# Design review: a minibinder against the FDX-ACB domain of phenylalanine–tRNA ligase

The surface covered by this binder ran from the start of a helix and the loop leading into it across to the neighboring strands, mixing aromatic, polar and charged side chains. It belonged to the FDX-ACB domain of the phenylalanine–tRNA ligase beta subunit from Rhodopirellula baltica.

Target sequence: SSFPSIQRDLNLVLPESVRWNELAGLVRKAAKERLADLTYRETYRNEKVDGPNKKRVLFSMELQSQTETLSGGDADSIINELVASCEKQLEAVLLR

Starting minibinder, 63 residues: DDDEDVDEEETYEEYGEEGQDVYRQMEDMQDDALLKGLPPESVRITKRRFRRQFRQYLRRRRR

Computed backbone of the complex, before any changes:
């Protein structure tokens, strides 16, 4: 694609039992054809803040349309849909 | 044999809770690699690879 991409980094608090492939599945469902790349970055823990049996997963999404330039608002809408899905299905909490 | 797979139970038994954490991160890294189409044999969690990853974890922890 010749259209520009937009990168978004996300940091989610998740139960320890959630595997990356489960989270990645929800990312793909939310972004569909607009997902140019998905990169796992890191898993780390802050038990003092998050409590036991929780972890933090950092990842990056590259969003791009094949037919037009995505706006920041378009990207934000995709992220909002993803976060809502993760909250509902994975008990996720978004870290700002 | 260092090229044999290791599992979560073995890492916990030998390395404790920290080993379990490292193993679980390696599982997430493995998930990512498989989603990107890398060959399964290239991302197996072997004893050799686990020890390398755990050594790196210990170096970072000391800081």
């Amino acid at each position: 694609s010749s259209f520009p991409s937009i990168q978004r980094d996300l940091n989610l608090v998740l139960p320890e039992s959630v595997r990356w492939n489960e989270l990645a599945g929800l990312v793909r469902k939310a972004a569909k054809e607009r997902l140019a790349d998905l990169t796992y970055r890191e898993t780390y823990r802050n038990e003092k803040v998050d409590g036991p049996n929780k972890k933090r997963v950092l990842f990056s999404m590259e969003l791009q349309s094949q037919t037009e330039t995505l706006s920041g608002g378009d990207a934000d809408s995709i992220i909002n849909e993803l976060v809502a899905s993760c909250e509902k299905q994975l008990e996720a909490v978004l870290l700002r | 044999d260092d090229d044999e797979d290791v599992d979560e139970e073995e890492t916990y038994e030998e390395y404790g809770e920290e080993g379990q954490d490292v193993y679980r991160q390696m599982e997430d890294m493995q998930d990512d690699a498989l989603l990107k189409g890398l060959p399964p044999e290239s991302v197996r969690i072997t004893k050799r690879r686990f020890r390398r990853q755990f050594r790196q974890y210990l170096r970072r922890r000391r800081r």

Every structure and effect on binding described here was computed, and should be taken as a plausible estimate rather than a measurement.

The starting binder met the target with its second helix. Binder D21 and R24 paired with target R45 and E16, respectively. Farther along, binder E27, D28, M29, D31, D32 and L35 covered a patch formed by target R19, W20, N21, Y40, T43 and K55. Each trial changed the running best, which at first was this starting design.

## 1. D28H

D28H was predicted to impair binding severely. Binder D28 had hydrogen-bonded to target T43 and the backbone of W20, formed a salt bridge with K55, and rested against W20 and Y40. With histidine, the binder could not be placed reliably. A larger, mostly neutral ring probably could not stand in for a compact carboxylate here.

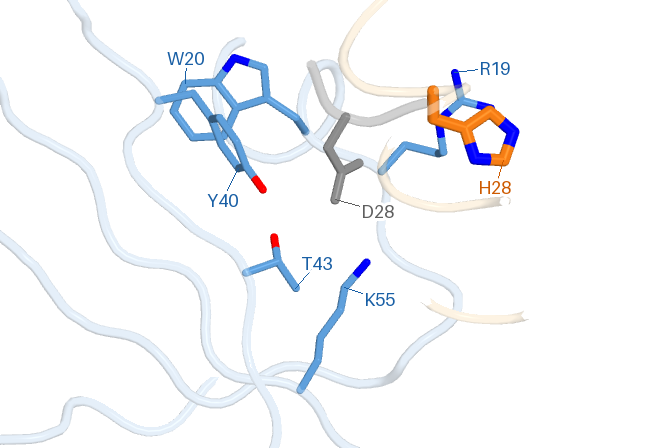
D28H overlaid on the earlier pose, with the old side chain gray, the new one orange, and target R19, W20, Y40, T43 and K55 blue. Only one of the repeated predictions is pictured each time, with dashes for its possible hydrogen bonds; a bond that most other predictions lack is treated as absent in the text.

## 2. K36L

With K36L, predicted affinity decreased sharply. Binder K36, on the second helix, had only grazed target L38 and T39, yet the leucine variant had no dependable binding mode. Such light contact did not explain so large a loss, although removing a positive charge may have mattered.

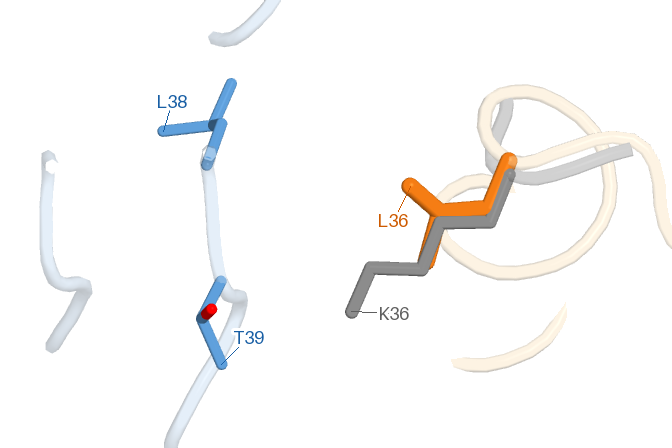
K36L overlaid on the earlier pose, beside target L38 and T39.

## 3. D31E/D32T

The pair D31E/D32T was computed to be strongly unfavorable. Binder D31 had formed a salt bridge with target R19 and a hydrogen bond to the backbone of target N21. Binder D32 had hydrogen-bonded to target W20 and lain against W20 and Y40. No convincing complex emerged, and this trial alone could not apportion the loss between the two changes.

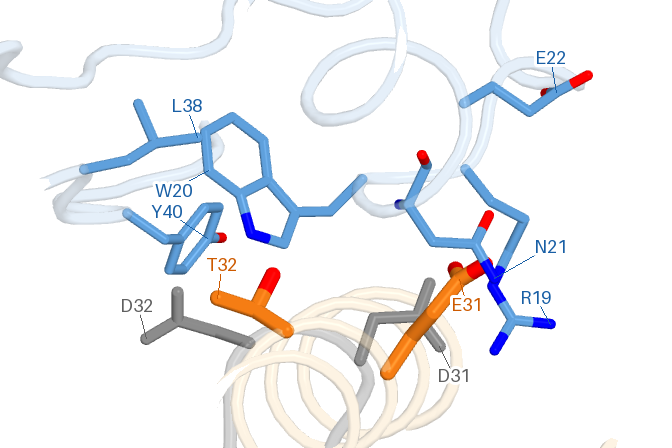
D31E/D32T superimposed on the earlier pose, near target R19, W20, N21 and Y40.

## 4. R24E

The R24E variant was predicted to bind far worse. Binder R24 had made a salt bridge with E16 in a target loop, and after the charge reversal the binder's position became uncertain. An attraction had presumably turned into a repulsion between carboxylates.

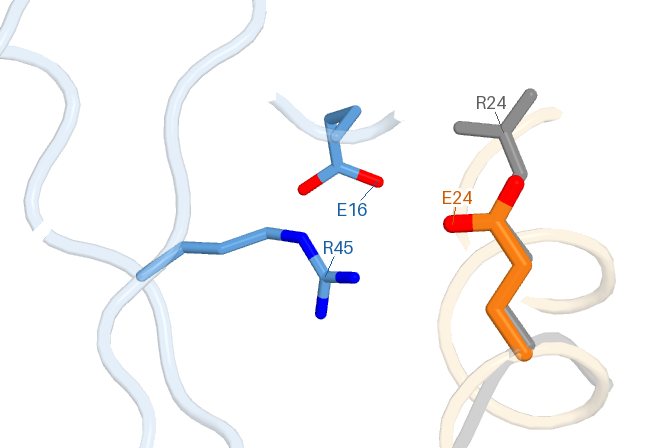
R24E overlaid on the earlier pose, with target E16 and R45.

## 5. D31E

On its own, D31E was far inferior by the score. Binder D31 had fitted against target W20 and N21 while pairing with R19, whereas glutamate gave no trustworthy arrangement. Because the charge was unchanged, length was the likely problem: an extra methylene could carry the carboxylate past the backbone at the start of the target helix. This change was thus sufficient for a loss like that in trial 3, leaving the effect of D32T unknown.

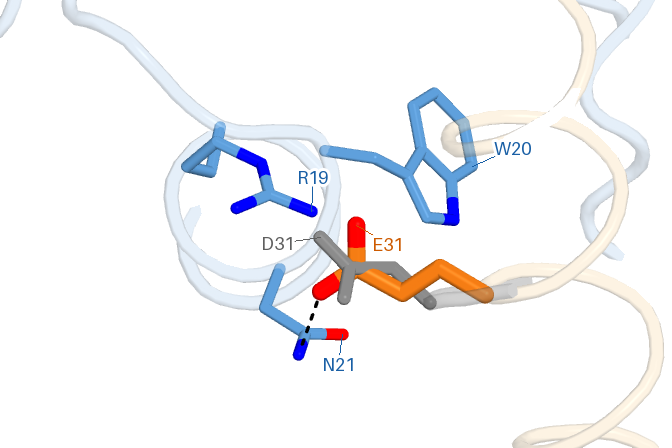
D31E beside target R19, W20 and N21.

## 6. Q20R

Q20R was predicted to improve binding and became part of the running best. Binder position 20 lay on the second helix, but neither glutamine nor arginine touched the target consistently. The contacts therefore offered no explanation, though helix stability or longer-range electrostatics may have contributed.

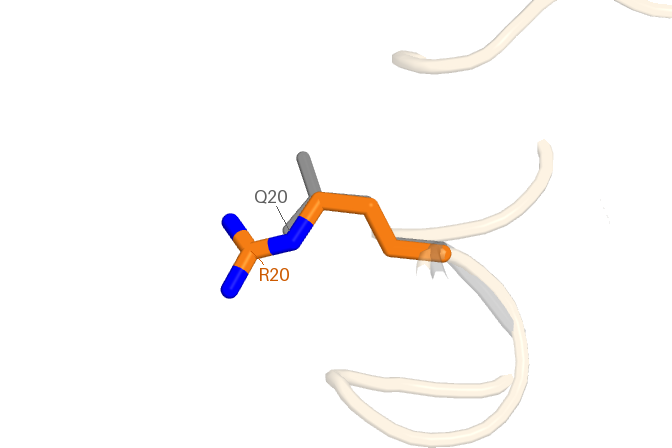
Q20R, with no target residue near enough to be drawn.

## 7. R24I/D28Y

Combining R24I/D28Y greatly decreased predicted affinity. The changes removed the charges that had linked binder R24 to target E16 and binder D28 to target K55, and the complex was no longer well defined. Neither change was isolated, but the result agreed with the earlier losses at both positions.

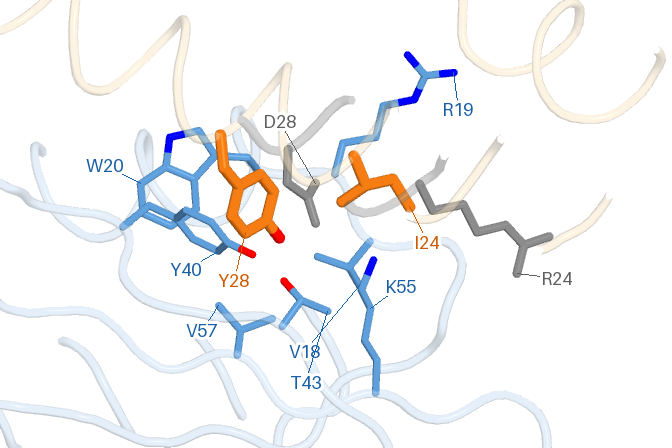
R24I/D28Y among target residues including R19, W20, Y40, T43 and K55.

## 8. D21W/K36S

D21W/K36S was computed to be highly unfavorable. The binder gave up the salt bridge from its D21 to target R45 and the glancing contact of its K36 with target L38 and T39, and found no reliable placement. Since replacing binder K36 had already been costly by itself, the tryptophan could not be singled out.

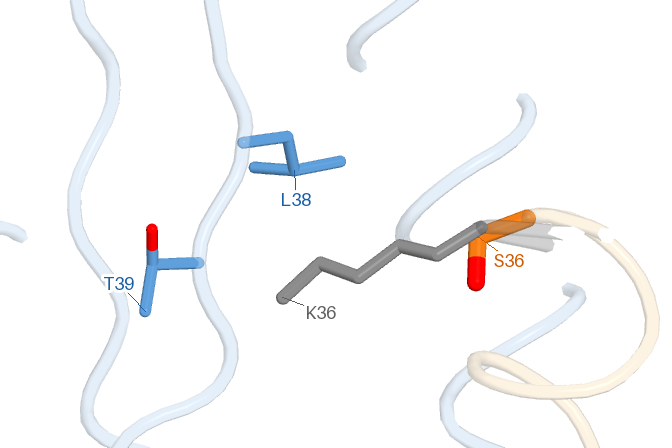
K36S superimposed on the earlier pose, near target L38 and T39.

## 9. D21I/D32Y

The D21I/D32Y variant was predicted to bind much worse. Binder I21 still leaned on target R45 but could not form a salt bridge. Binder Y32 lay against target W20, T39 and Y40 without the former hydrogen bond to W20.

Elsewhere, binder R24 lost its salt bridge to target E16, and binder D28 lost its packing against target Y40 and its hydrogen bond to T43. New links from binder D31 to target N21 and binder K36 to target D37 did not compensate. The bulkier pair may have shifted the helix away from its polar partners.

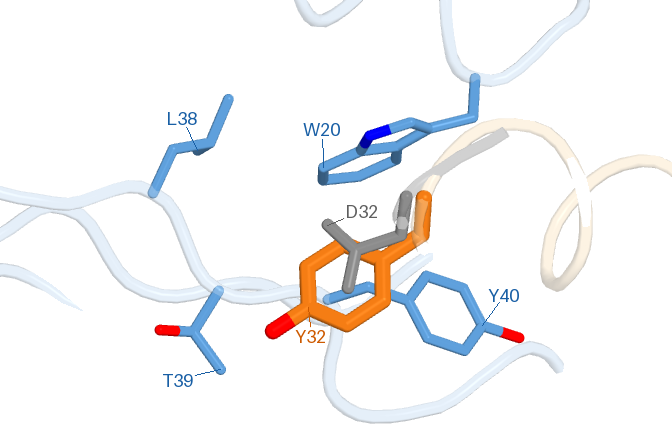
D32Y with target W20, L38, T39 and Y40.

## 10. L35E

L35E was predicted to impair binding greatly. Like the leucine, binder E35 touched target N21, and it added a salt bridge to R28 on the same target helix. Meanwhile, the bridge between binder E27 and target R19 disappeared. That loss, or the cost of partly desolvating another carboxylate, may have outweighed the new ion pair.

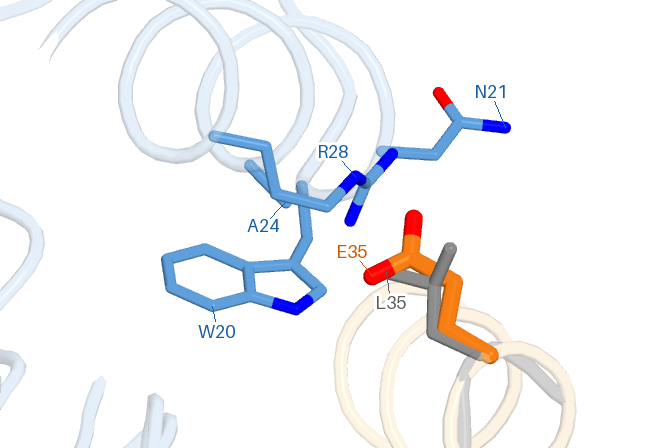
L35E facing target W20, N21, A24 and R28.

## 11. D31L

Predicted affinity decreased steeply with D31L. Leucine could reproduce neither the salt bridge to target R19 nor the hydrogen bond to the backbone of target N21, and no credible binding mode remained. Together with D31E, this suggested that the site needed both short reach and polar, probably acidic, character.

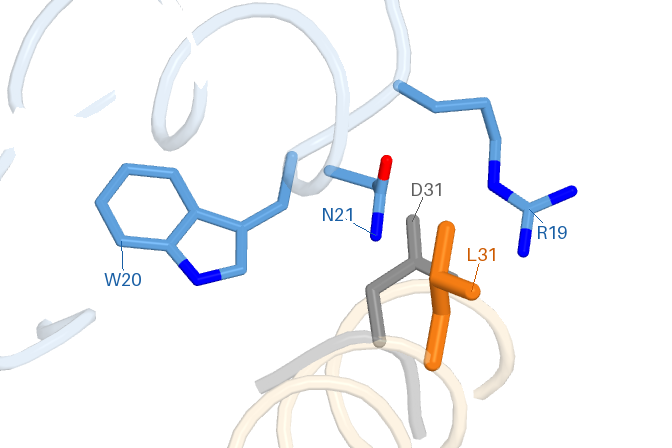
D31L overlaid on the earlier pose, against target R19, W20 and N21.

## 12. D21G

D21G was markedly inferior by the score. Binder D21 had touched and paired with target R45, although it also sat near the like charge of target E16. Glycine left the docking uncertain, probably because it offered the arginine no side chain and tends to destabilize helices.

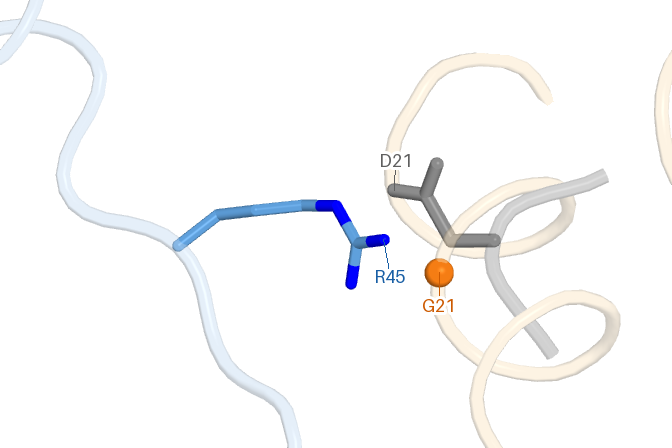
D21G next to target R45.

## 13. Y23A

The Y23A variant was predicted to bind far worse. Binder Y23 had made no lasting contact with the target, yet with alanine the complex could not be modelled with confidence. Interface contacts did not account for this. The ring may have supported the second helix within the binder's own fold.

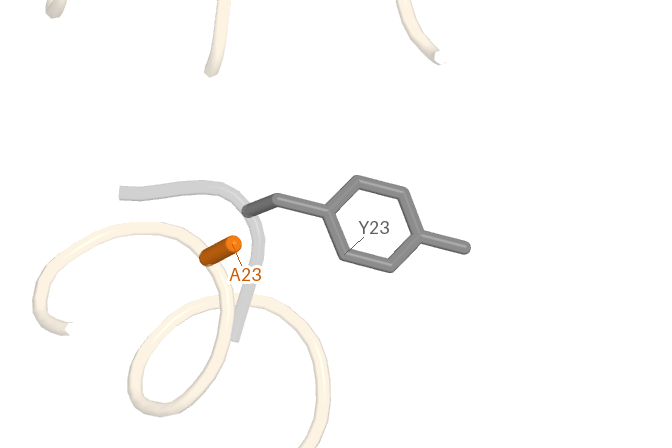
Y23A overlaid on the earlier pose, with no target residue close enough to show.

## 14. V6I/D21Y/R63Q

With V6I/D21Y/R63Q, predicted affinity increased, and all three changes were carried forward. Binder Y21 exchanged the salt bridge for packing against target Y44 and R45 and a hydrogen bond to the R45 backbone. It also removed a negative charge from beside target E16. Binder R24 settled against target E16 and S17, and binder Q25 hydrogen-bonded to the backbone of target T43, while binder D32 lost touch with target W20.

Binder positions 6 and 63 lay in loops without persistent target contacts. The tyrosine was therefore a plausible source of the gain, but it was not tested alone.

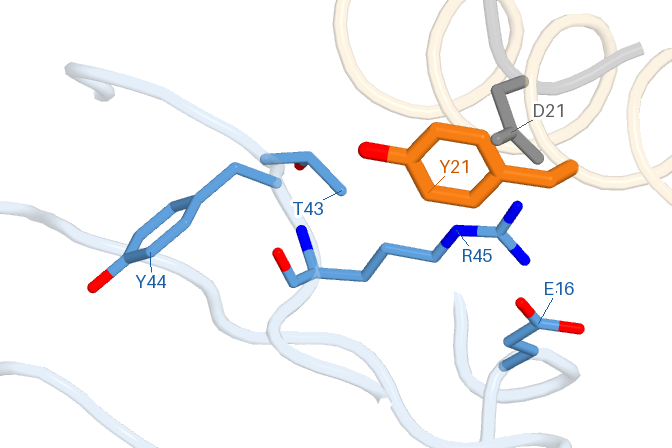
D21Y among target E16, T43, Y44 and R45.

## 15. Y21K

Y21K was computed to be unfavorable. Binder K21 formed a salt bridge with target E47, but lay against the like-charged R45 and lacked the tyrosine's backbone hydrogen bond and contact with target Y44. Binder Q25 and D28 both lost their hydrogen bonds to target T43, although binder D32 regained target W20. A neutral aromatic ring seemed to suit this patch of mixed charges better than a cation.

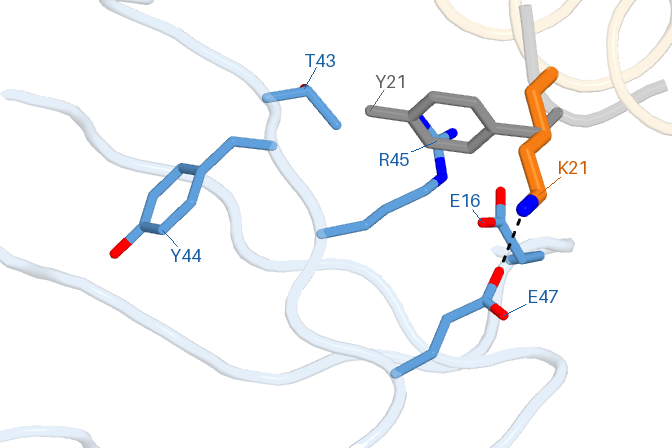
Y21K with target E16, T43, Y44, R45 and E47.

## 16. D3E/K36R

D3E/K36R was superior by the score and became the running best. Neither binder position 3, in a loop, nor position 36 held a stable target contact before or after, and binder L35 ceased to touch target N21. The contacts did not explain the gain, and neither change could take sole credit. Unlike the leucine and serine tried earlier, arginine did preserve the positive charge at position 36.

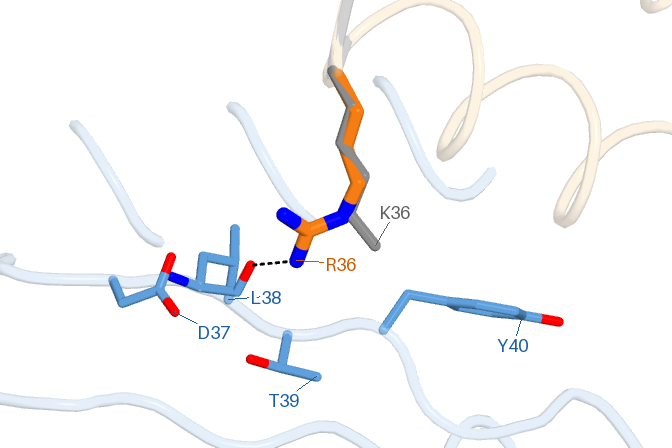
K36R near target D37, L38, T39 and Y40.

## 17. D5E/Y21N

D5E/Y21N was predicted to impair binding substantially. In the running best, binder Y21 had lain against target E16, Y44 and R45 and hydrogen-bonded to the R45 backbone. Asparagine kept only the packing against target R45, which also lost its salt bridge to binder E17. Binder position 5, in a loop, had no regular target contact in either form. Loss of the ring was the likelier cause, though the changes were not separated.

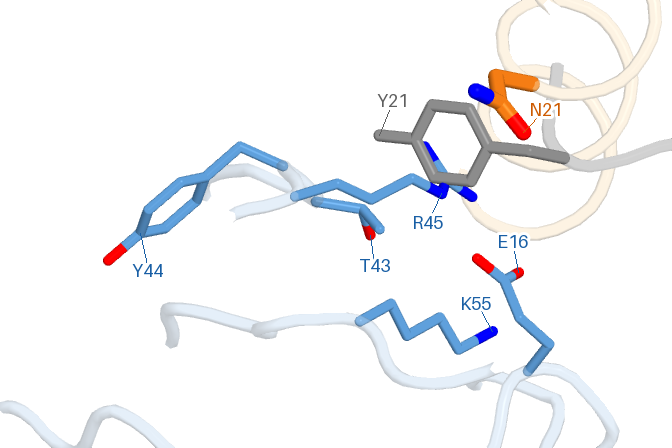
Y21N with target E16, T43, Y44, R45 and K55.

## 18. D32N

The D32N variant was predicted to bind much worse. Binder N32 rested on target Y40 just as the aspartate had. Elsewhere, binder L35 regained target N21 and binder R36 paired with target D37, while binder Y21 drew away from target E16 and binder R24 from target S17. The local contact did not explain the large drop, but the similar shapes of the two side chains pointed to the lost charge.

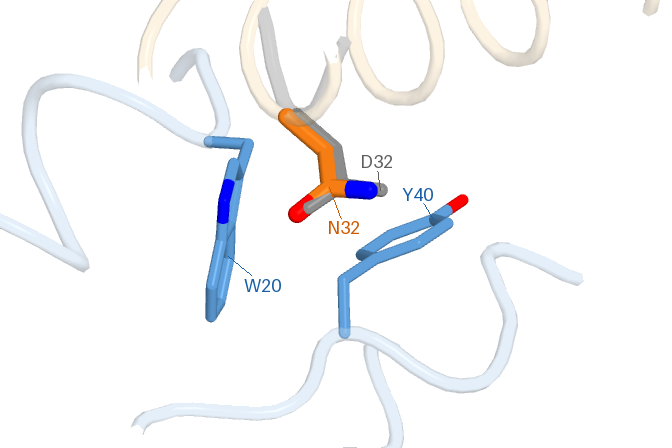
D32N beside target W20 and Y40.

## The final design

The best design overall came from trial 16 and carried D3E/V6I/Q20R/D21Y/K36R/R63Q. It was predicted to bind far better than the start, with a confidently modelled interface.

Final sequence: DDEEDIDEEETYEEYGEEGRYVYRQMEDMQDDALLRGLPPESVRITKRRFRRQFRQYLRRRRQ

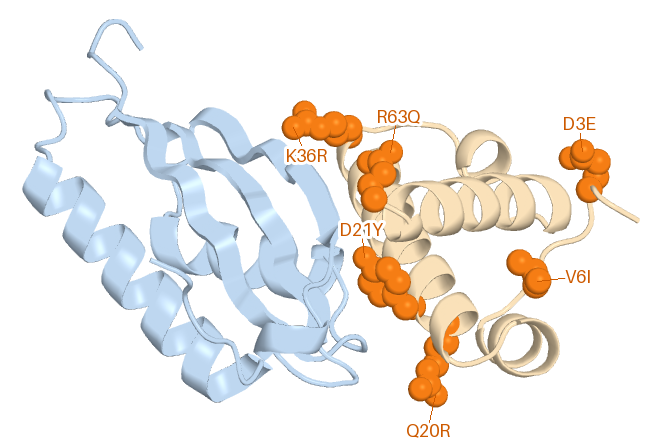
The whole final complex, with the target pale blue, the binder pale orange, and side chains that differ from the start as orange spheres.

## What this target wanted from a binder

The predictions favored a helix presenting short acidic side chains around target W20. Binder D28 reached target T43, K55 and the W20 backbone, while binder D31 reached target R19 and the N21 backbone. Binder D32 lay on target Y40. Even the conservative changes D31E and D32N were computed to be very costly.

Toward the other end of the helix, the predictions favored arginine at binder position 24, opposite target E16. The best designs also had tyrosine at position 21, against target Y44 and R45, where lysine was inferior. In the final model, binder E27 and Q30 engaged target R19, binder Q25 and M29 met target T43 and Y40, and binder E17 and Y57 held target R45, but none of these was varied.

Away from the steady contacts, the predictions favored arginine at binder position 20, tyrosine at 23 and, apparently, a positive side chain at 36. They argued against glycine at 21, an acid at 24 or 35, and any of the tested replacements for the aspartates at 28, 31 and 32. A new salt bridge was not enough to raise predicted affinity when established contacts were lost along with it.